The site on this target sets a mixed chemical problem. Its helices carry charged and polar side chains (Lys129, Lys141, Asp145, Glu152, Asn155), while between and beneath them lies a greasy surface formed by Val147, Met150, Ala151 and Leu154, with Met13, Ile15 and Ile21 from neighbouring strands. A binder has to fill the greasy part and still give each charge a suitable partner. The target was an RNA pyrophosphohydrolase from an unclassified member of Candidatus Pelagibacterales, an enzyme family that acts on the 5′ ends of RNA. The binder was a nanobody, and both chains are numbered sequentially from their first residue.

Structures and outcomes alike were computed, not measured: each verdict on binding is a prediction drawn from a modelled interface.

Target sequence: MLKEKYRRGVGMMIINKNQEIFIGQRFEKDKSAWQMPQGGIDKGEKTVDAVKREMHEETGIKKNFEILYETKTWHYYKLPVNLQKKLWGGKFVGQKQKWFLIHFKGKDGEINIKTKKPEFKKWKWTSSKKMMELIVPFKKKLYSDVVSEMAEELNNNN

Starting nanobody, the first template: QVQLVESGGGLVQAGGSLRLSCAASGIKFPPLLMAWYRQDPGKQRALVARITIGGSTNYDDSVKGRFTISRDNAKNTVHLQMNSLKPEDTAVYYCNAVVGLFSAAYWGQGTQVTVSS

Computed backbone of the complex, before any changes:
Amino acid sequence: MLKEKYRRGVGMMIINKNQEIFIGQRFEKDKSAWQMPQGGIDKGEKTVDAVKREMHEETGIKKNFEILYETKTWHYYKLPVNLQKKLWGGKFVGQKQKWFLIHFKGKDGEINIKTKKPEFKKWKWTSSKKMMELIVPFKKKLYSDVVSEMAEELNNNN
Amino acid sequence: QVQLVESGGGLVQAGGSLRLSCAASGIKFPPLLMAWYRQDPGKQRALVARITIGGSTNYDDSVKGRFTISRDNAKNTVHLQMNSLKPEDTAVYYCNAVVGLFSAAYWGQGTQVTVSS
Repeated sequence: MLKEKYRRGVGMMIINKNQEIFIGQRFEKDKSAWQMPQGGIDKGEKTVDAVKREMHEETGIKKNFEILYETKTWHYYKLPVNLQKKLWGGKFVGQKQKWFLIHFKGKDGEINIKTKKPEFKKWKWTSSKKMMELIVPFKKKLYSDVVSEMAEELNNNN
Repeated sequence: QVQLVESGGGLVQAGGSLRLSCAASGIKFPPLLMAWYRQDPGKQRALVARITIGGSTNYDDSVKGRFTISRDNAKNTVHLQMNSLKPEDTAVYYCNAVVGLFSAAYWGQGTQVTVSS
């Protein structure tokens, strides 16, 4: 029996001083696809370096932030079967991701989604409840688990 | 006002079972996170098990395979099925809930579990 493979990645919950979460709308032809920023981990790259690189690449943020937390374990999601065949050469059934809680301390004008290879056509600050209403169904369990872990960390006050 | 009420504690012999329950009232939506903690006299509260709104669970190593956490989001309840109880499981067990991402945690009053040899 072959072991199911998951692509290694990072995700980020970027929050502002008003306790809002950054989401971006992907370039999808068929419908709105809102999500928090995420990306793959390059060979030999540490998770913290991957998340900083992906944050800069997708949102333009490279300063005026503080990383508050990296999740203790990997968070998994499977892709729908049709997407599994199309993405990453068909090698992966889904992704496994470390998630980071990041406090952005800058001004909105520092955000720039018009990067070299744009991921998002729009962005906004939103509540966790509204975010959960906007995301694609197959990511809802992942996002629920991520939001819950971040809430736990914020309440532990470390 | 949010309230958490635990039930199901008591005295049980080693090897026995108990089922703890916790009901959350004063909330409109299921909490993001519900959990059970326990506290021995003179010690800090320690996580026993937690369950997310989506059903994902995590357990302290000392209880894996013996304890099962579950929740009913429609009733805003969380349960802890405790099997194969040992004297070292003796503690006050507290229900914990985090309603929203930035909300404070809520705690129940605690329920005593005593496991005799």

In the starting model, the nanobody's third loop covered the greasy surface with Leu101 and Phe102. Its first two loops lay over the charged helices, with Arg50 paired to target Glu152 and Ser56 hydrogen-bonded to target Lys141 and Asp145.

The first mutant combined leucine 33 to glycine, arginine 50 to threonine and serine 56 to arginine. With these mutations, the binder was predicted to rank far below the template, which was kept. Leu33 had rested against target Glu152, beside the Arg50 salt bridge. No reliable placement emerged for the mutant, so its contacts cannot be read. One inference is charge: threonine cannot pair with Glu152, and an arginine at 56 would face Lys141. The three effects were not separated.

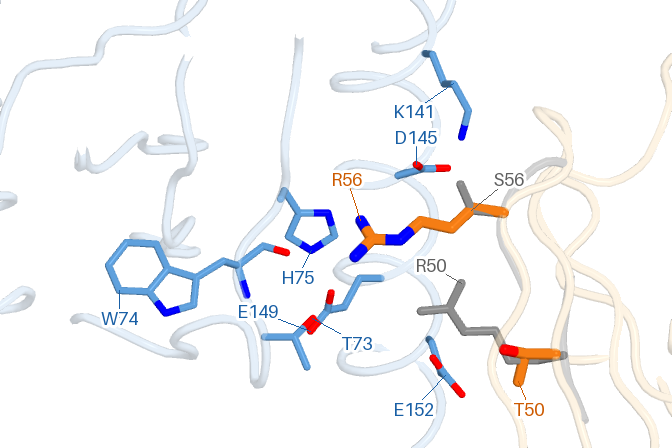
Serine 56 to arginine and arginine 50 to threonine, with the old side chains in gray, the new in orange and target residues including Lys141, Asp145 and Glu152 in blue; the mutant is laid onto the earlier design's pose. Only one of the repeated predictions is pictured each time, with dashes for its possible hydrogen bonds; the text goes by what most predictions agree on, which may be fewer bonds.

Next came leucine 101 to valine with phenylalanine 102 to methionine, both in the third loop. Predicted outcome: a large loss of affinity, and the template stayed. Leu101 had touched target Met13, Ile21, Ser128, Met150, Ala151 and Leu154, while Phe102 had covered Ile15, Gln19 and Leu154. The mutant again had no dependable pose. Valine is shorter than leucine and methionine lacks an aromatic ring, so the greasy surface was probably filled less well, though the pair cannot be divided.

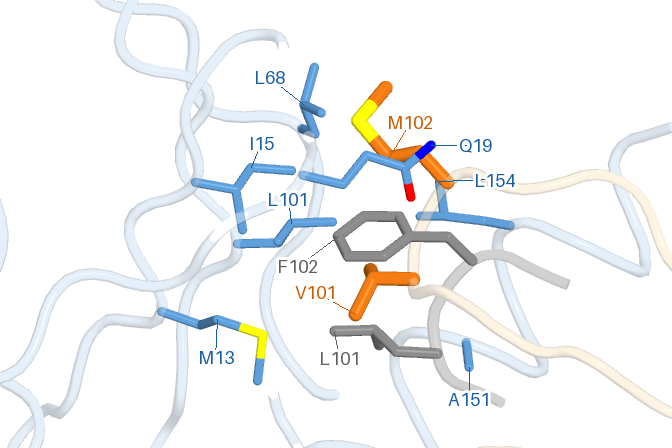
Leucine 101 to valine and phenylalanine 102 to methionine, shown near target residues Met13, Ile15, Gln19, Ala151 and Leu154.

The third mutant carried one mutation, valine 98 to isoleucine, near the start of the third loop. In this mutant, the modelled interaction with the target was strengthened, and it became the new template. Val98 had touched only target Asn155; Ile98 reached Ala151 and Glu152 as well. The likely reason is size: isoleucine has one more carbon with which to cover the helix.

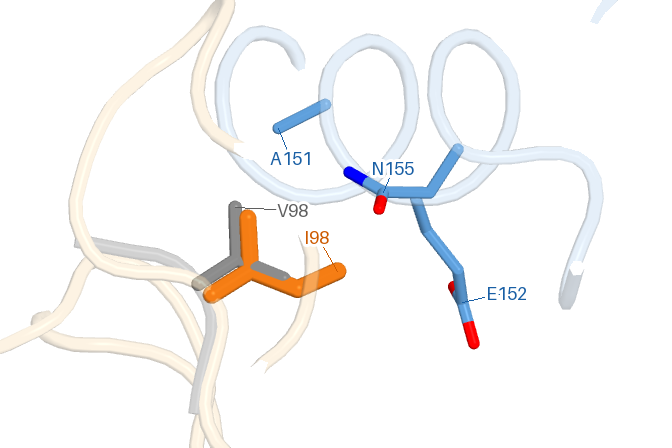
Valine 98 to isoleucine, with target residues Ala151, Glu152 and Asn155.

Arginine 50 to tyrosine was then tried alone in the second loop. Given this mutation, the model would expect binding that is greatly diminished, so the template was retained. Arg50 had formed a salt bridge with target Glu152; Tyr50 made only slight contact there. Leu33 picked up a contact with target Ser148, evidently without compensating. Tyrosine is neutral and cannot replace the lost charge pair, which is the simplest inference.

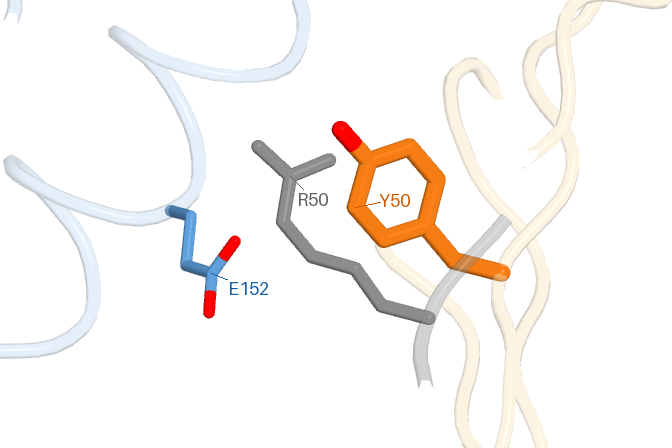
Arginine 50 to tyrosine, with target residue Glu152.

Two loops changed together in the next mutant: phenylalanine 29 to aspartate in the first and serine 56 to threonine in the second. It bound the target better, probably, and was carried forward as the template. Phe29 had lain against target Lys129; Asp29 made a salt bridge with it. Thr56 kept the hydrogen bonds to Lys141 and Asp145 and added packing against Asp145. An acid opposite a lysine is a plausible source of the gain, but the extra methyl of threonine may have shared in it.

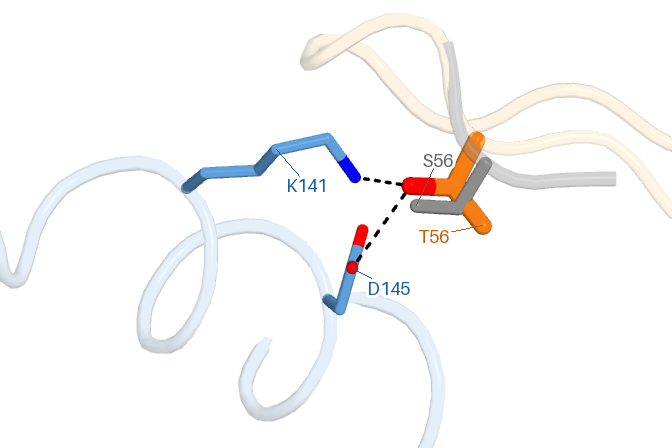
Serine 56 to threonine, with target residues Lys141 and Asp145.

Threonine 52 to serine and isoleucine 98 to leucine followed. These mutations made the predicted binding much weaker, and the template was unchanged. Ser52 kept the hydrogen bond to target Asp145 but lost the packing on Ser148, as expected when a methyl group is removed. Leu98 still touched Ala151, Glu152 and Asn155, just as Ile98 had. These contacts show too little change to account for so large a drop, or to say which mutation caused it.

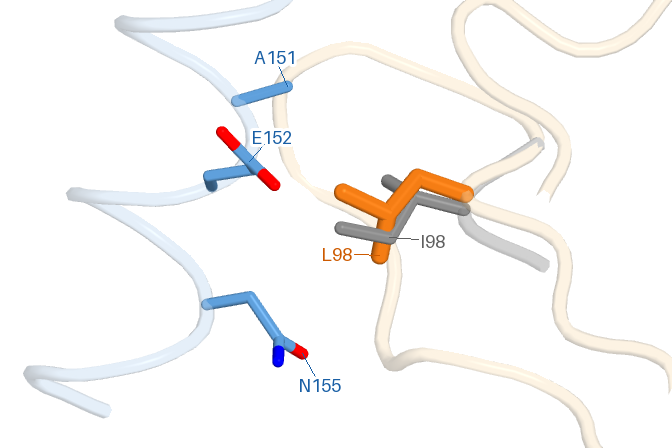
Isoleucine 98 to leucine, with target residues Ala151, Glu152 and Asn155.

The next mutant joined glycine 54 to alanine, leucine 101 to phenylalanine and phenylalanine 102 to tyrosine. With them, the binder was expected to rank far below the template, which stood. Phe101 gained target Ile15, Val147 and a backbone hydrogen bond to Gln19, but gave up Ile21, Ser128 and Leu154. Tyr102 exchanged Leu154 for Leu68, and Ala54 touched little. Elsewhere, the Asp29 salt bridge with Lys129 disappeared, as did Leu32's backbone hydrogen bond to Ser148. Perhaps the bulkier ring at 101 disturbed the fit, although the other mutations could have contributed.

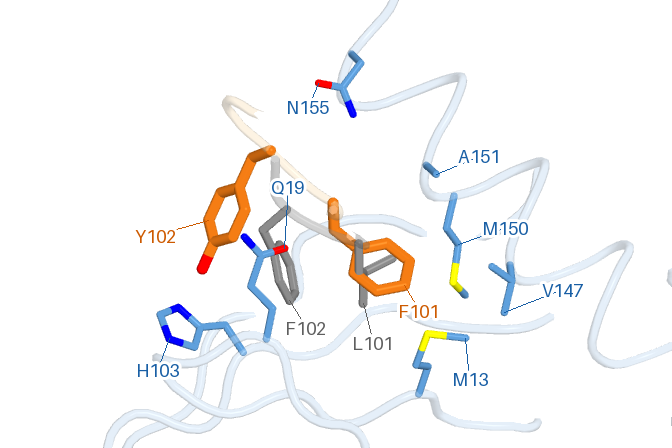
Leucine 101 to phenylalanine and phenylalanine 102 to tyrosine, with target residues including Met13, Gln19, Val147, Met150 and Ala151; the old binder is laid onto the new pose.

Then three third-loop positions changed at once: isoleucine 98 to lysine, phenylalanine 102 to leucine and alanine 105 to glutamate. Predicted outcome: a severe loss of affinity, with no change of template. The nanobody shifted on the target. Lys98 and Glu105 found no lasting partners, whereas Ile98 had covered Ala151, Glu152 and Asn155. Leu102 kept Ile15 and Gln19 but traded Leu154 for Leu68, and the Asp29 salt bridge was lost. A charged lysine is poorly suited to replace isoleucine's greasy contact with Ala151, one likely factor among three mutations.

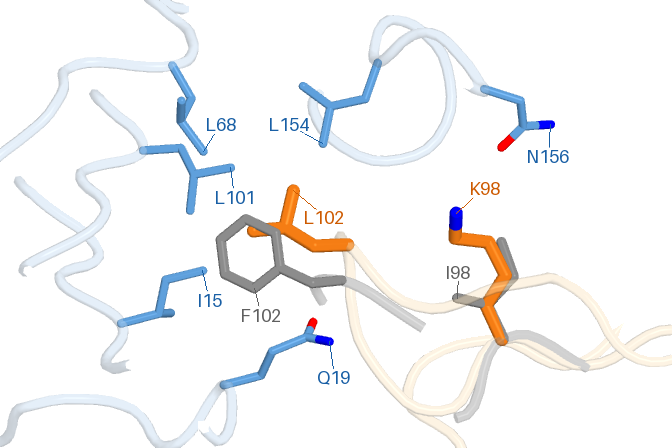
Phenylalanine 102 to leucine and isoleucine 98 to lysine, with target residues including Ile15, Gln19, Leu68 and Leu154; the old binder is laid onto the new pose.

Aspartate 29 to leucine was paired with phenylalanine 102 to aspartate. In this mutant, the predicted interaction with the target was weakened, and the template remained. Leu29 still lay against target Lys129 but could not form the salt bridge. Asp102 kept only Gln19, losing Ile15 and Leu154. Nearby, Leu101 let go of Ser128 and Met150. The inference is a mismatch at both places, grease where a charge had been paired and charge where grease had been covered; their shares are unknown.

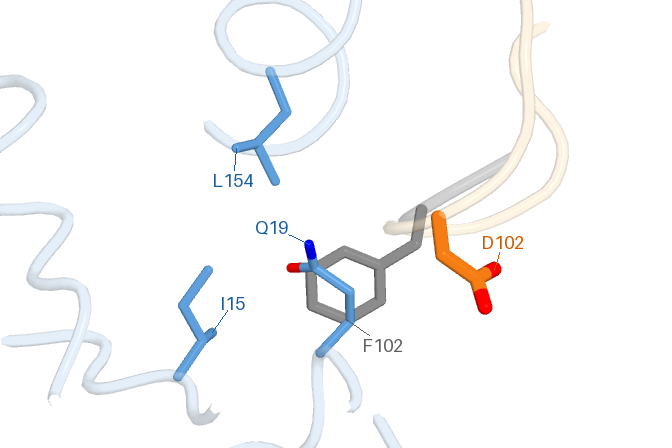
Phenylalanine 102 to aspartate, with target residues Ile15, Gln19 and Leu154.

Another triple mutant held glycine 54 to lysine, leucine 101 to phenylalanine and phenylalanine 102 to leucine. Given these mutations, the model would expect far poorer binding, and the template was kept. Gly54 had only grazed target Lys141 and Ser144, while Leu101 and Phe102 held the greasy centre. No trustworthy pose was found, so the new contacts are unknown. A lysine at 54 might have been repelled by Lys141, but the central swap is an equally open explanation.

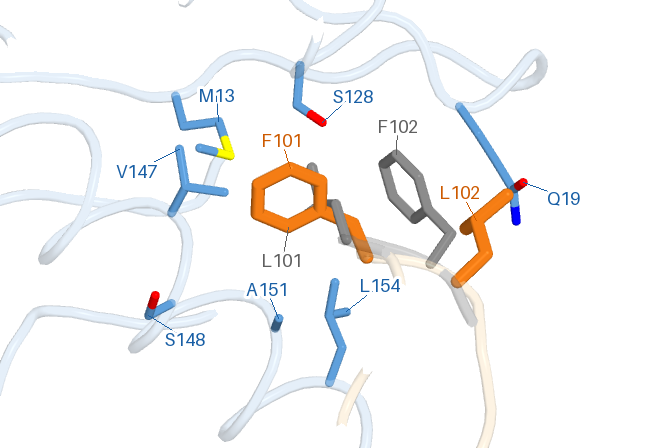
Leucine 101 to phenylalanine and phenylalanine 102 to leucine, with target residues including Met13, Gln19, Val147, Ala151 and Leu154; the mutant is laid onto the earlier design's pose.

Isoleucine 53 to arginine in the second loop came with glycine 100 to lysine in the third. This mutant bound the target worse, probably, so the template did not change. Ile53 had lightly touched target Ser144 and Ser148; Arg53 grazed only Ser144. Position 100 made the same faint contact with Ala151 before and after. Neither new positive charge gained a partner, which may be why they did not help, but the contacts do not settle the matter.

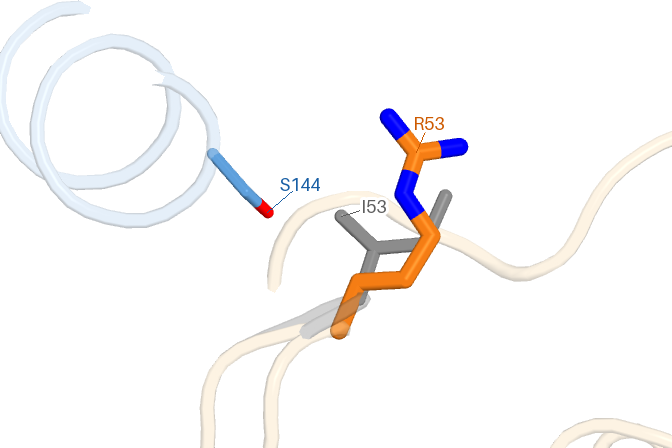
Isoleucine 53 to arginine, with target residue Ser144.

Threonine 56 to asparagine was a single mutation in the second loop. It made the predicted binding weaker, and the template was retained. Thr56 had hydrogen-bonded to target Lys141 and Asp145 and packed on Asp145; Asn56 kept only the hydrogen bond to Asp145. Leu33 also lost its contact with Glu152. Asparagine is polar too, but it lacks threonine's methyl group, and the lost contacts are consistent with a poorer fit.

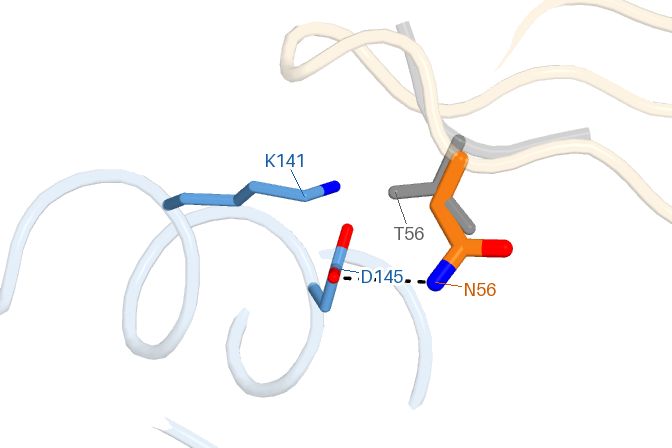
Threonine 56 to asparagine, with target residues Lys141 and Asp145.

Isoleucine 53 to leucine and glycine 54 to phenylalanine were tested together. With these mutations, the binder likely ranked alongside the template, which was not replaced. Leu53 touched only Ser144, and lightly. Phe54 made a real contact where glycine had almost none, lying against target Lys140, Lys141 and Ser144 with a backbone hydrogen bond to Ser144. Ile98, however, lost its contact with Asn155. The added ring may have been offset by that loss.

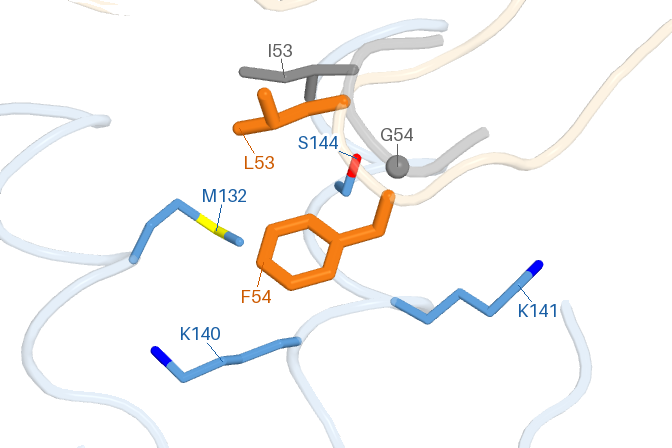
Glycine 54 to phenylalanine and isoleucine 53 to leucine, with target residues Met132, Lys140, Lys141 and Ser144.

Alanine 105 to glutamine was a lone mutation at the end of the third loop. Predicted outcome: no real change in affinity, so the template stayed in place. Ala105 had merely brushed target Asn155; Gln105 packed on it, and its backbone formed a hydrogen bond to it. Leu101 also reached Val147. The longer polar side chain suited this polar neighbour, but the additional contacts brought no clear predicted advantage.

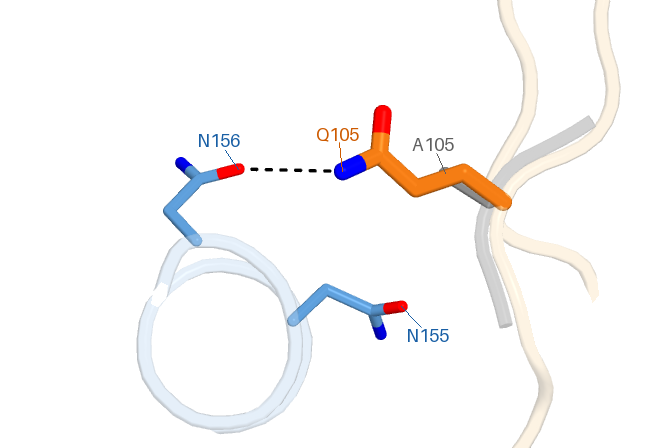
Alanine 105 to glutamine, with target residues Asn155 and Asn156.

The same glutamine mutation returned with leucine 32 to valine and alanine 104 to proline. In this mutant, the modelled interaction was strengthened, and it became the new template. Val32 preserved Leu32's packing on target Val147 and backbone hydrogen bond to Ser148. Pro104, like Ala104, scarcely met Asn155, and Gln105 made the contacts already described. Since glutamine alone had changed little, the gain probably involved valine, proline or the combination. Proline may have stiffened the loop, but the contacts cannot confirm it.

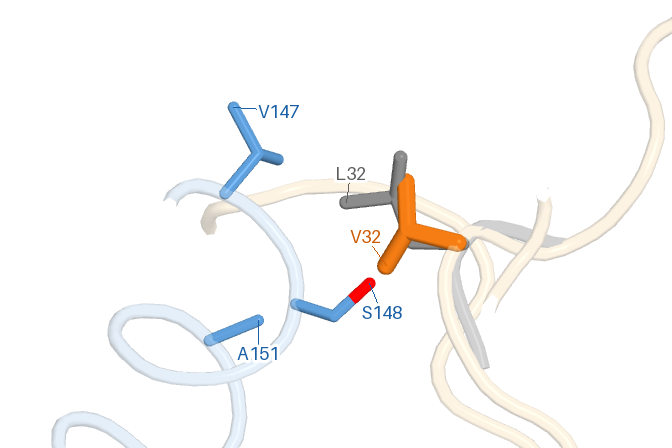
Leucine 32 to valine, with target residues Val147, Ser148 and Ala151.

Valine 32 to phenylalanine, leucine 33 to lysine and isoleucine 53 to valine came next. Given the three, the model would expect much weaker binding, and the template held. Phe32 kept Val147 and added Ser128, but its backbone hydrogen bond to Ser148 was gone. Lys33 made a salt bridge with target Glu152, while Arg50 lost its packing there. Val53 gained Ser144. Possibly the new lysine competed with Arg50 for the same acid; the larger ring at 32 is another candidate.

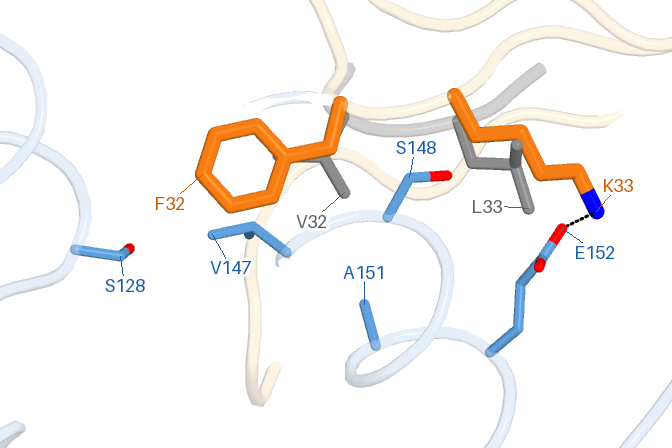
Valine 32 to phenylalanine and leucine 33 to lysine, with target residues Ser128, Val147, Ser148, Ala151 and Glu152.

The last mutant tested leucine 101 to isoleucine alone. It bound the target far worse, probably, leaving the template as it was. Leu101 had touched Met13, Ile21, Ser128, Val147, Met150, Ala151 and Leu154; Ile101 kept only Met13, Val147 and Ala151. The two side chains are equally greasy and equal in size, so the difference presumably lay in shape: isoleucine branches closer to the backbone.

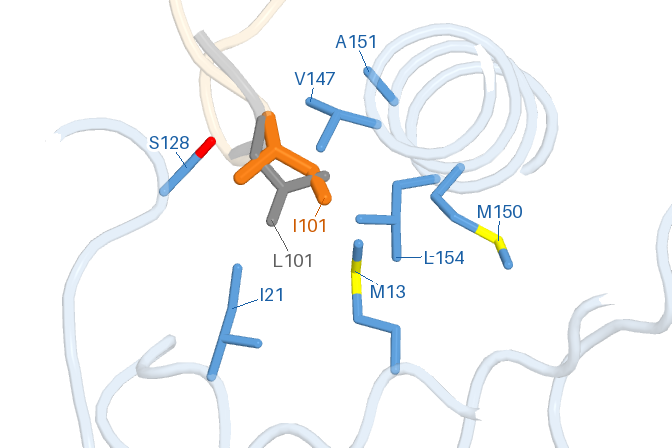
Leucine 101 to isoleucine, with target residues including Met13, Ile21, Val147, Met150 and Leu154.

The overall best was therefore the mutant with valine 32, proline 104 and glutamine 105, built on the earlier aspartate 29, threonine 56 and isoleucine 98. It was predicted to bind far better than the starting nanobody, with a confidently modelled interface.

Final nanobody: QVQLVESGGGLVQAGGSLRLSCAASGIKDPPVLMAWYRQDPGKQRALVARITIGGTTNYDDSVKGRFTISRDNAKNTVHLQMNSLKPEDTAVYYCNAIVGLFSPQYWGQGTQVTVSS

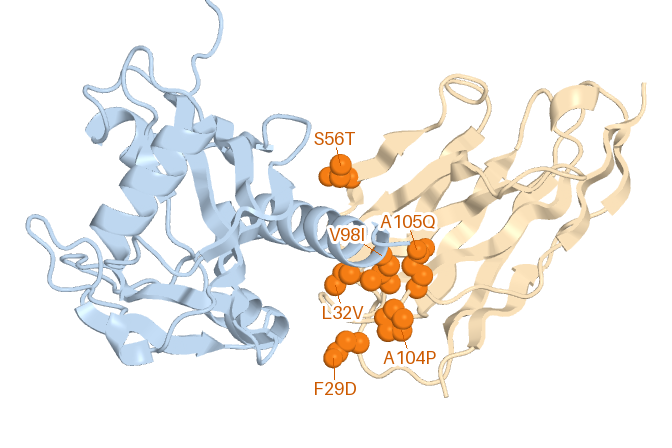
The whole final complex, with the target in pale blue, the binder in pale orange and the side chains that differ from the start as orange spheres.

What the predictions favor is a greasy centre framed by well-matched polar contacts. Leucine at 101 carried the centre: isoleucine failed there alone, and valine and phenylalanine failed in combinations. Phenylalanine at 102 was best kept, since methionine, tyrosine, leucine and aspartate all appeared in weaker mutants, though never alone. At 98, isoleucine improved on valine; leucine and lysine fared badly only in company.

Around that centre, Arg50 should remain to pair with target Glu152, and Leu33 beside it is best left greasy, though its replacements were never isolated. Threonine suited 56, where asparagine alone was worse. Aspartate at 29 matched target Lys129, with its own share of the gain unproven. Valine at 32 and proline at 104 came with an improvement, while glutamine at 105 was tolerated on its own. Positions 53 and 54 seemed to offer little: leucine and phenylalanine there changed nothing overall. The things to avoid are losing the charge at 50, reshaping the side chain at 101, and placing charges on the greasy surface or positive ones near the target's lysines.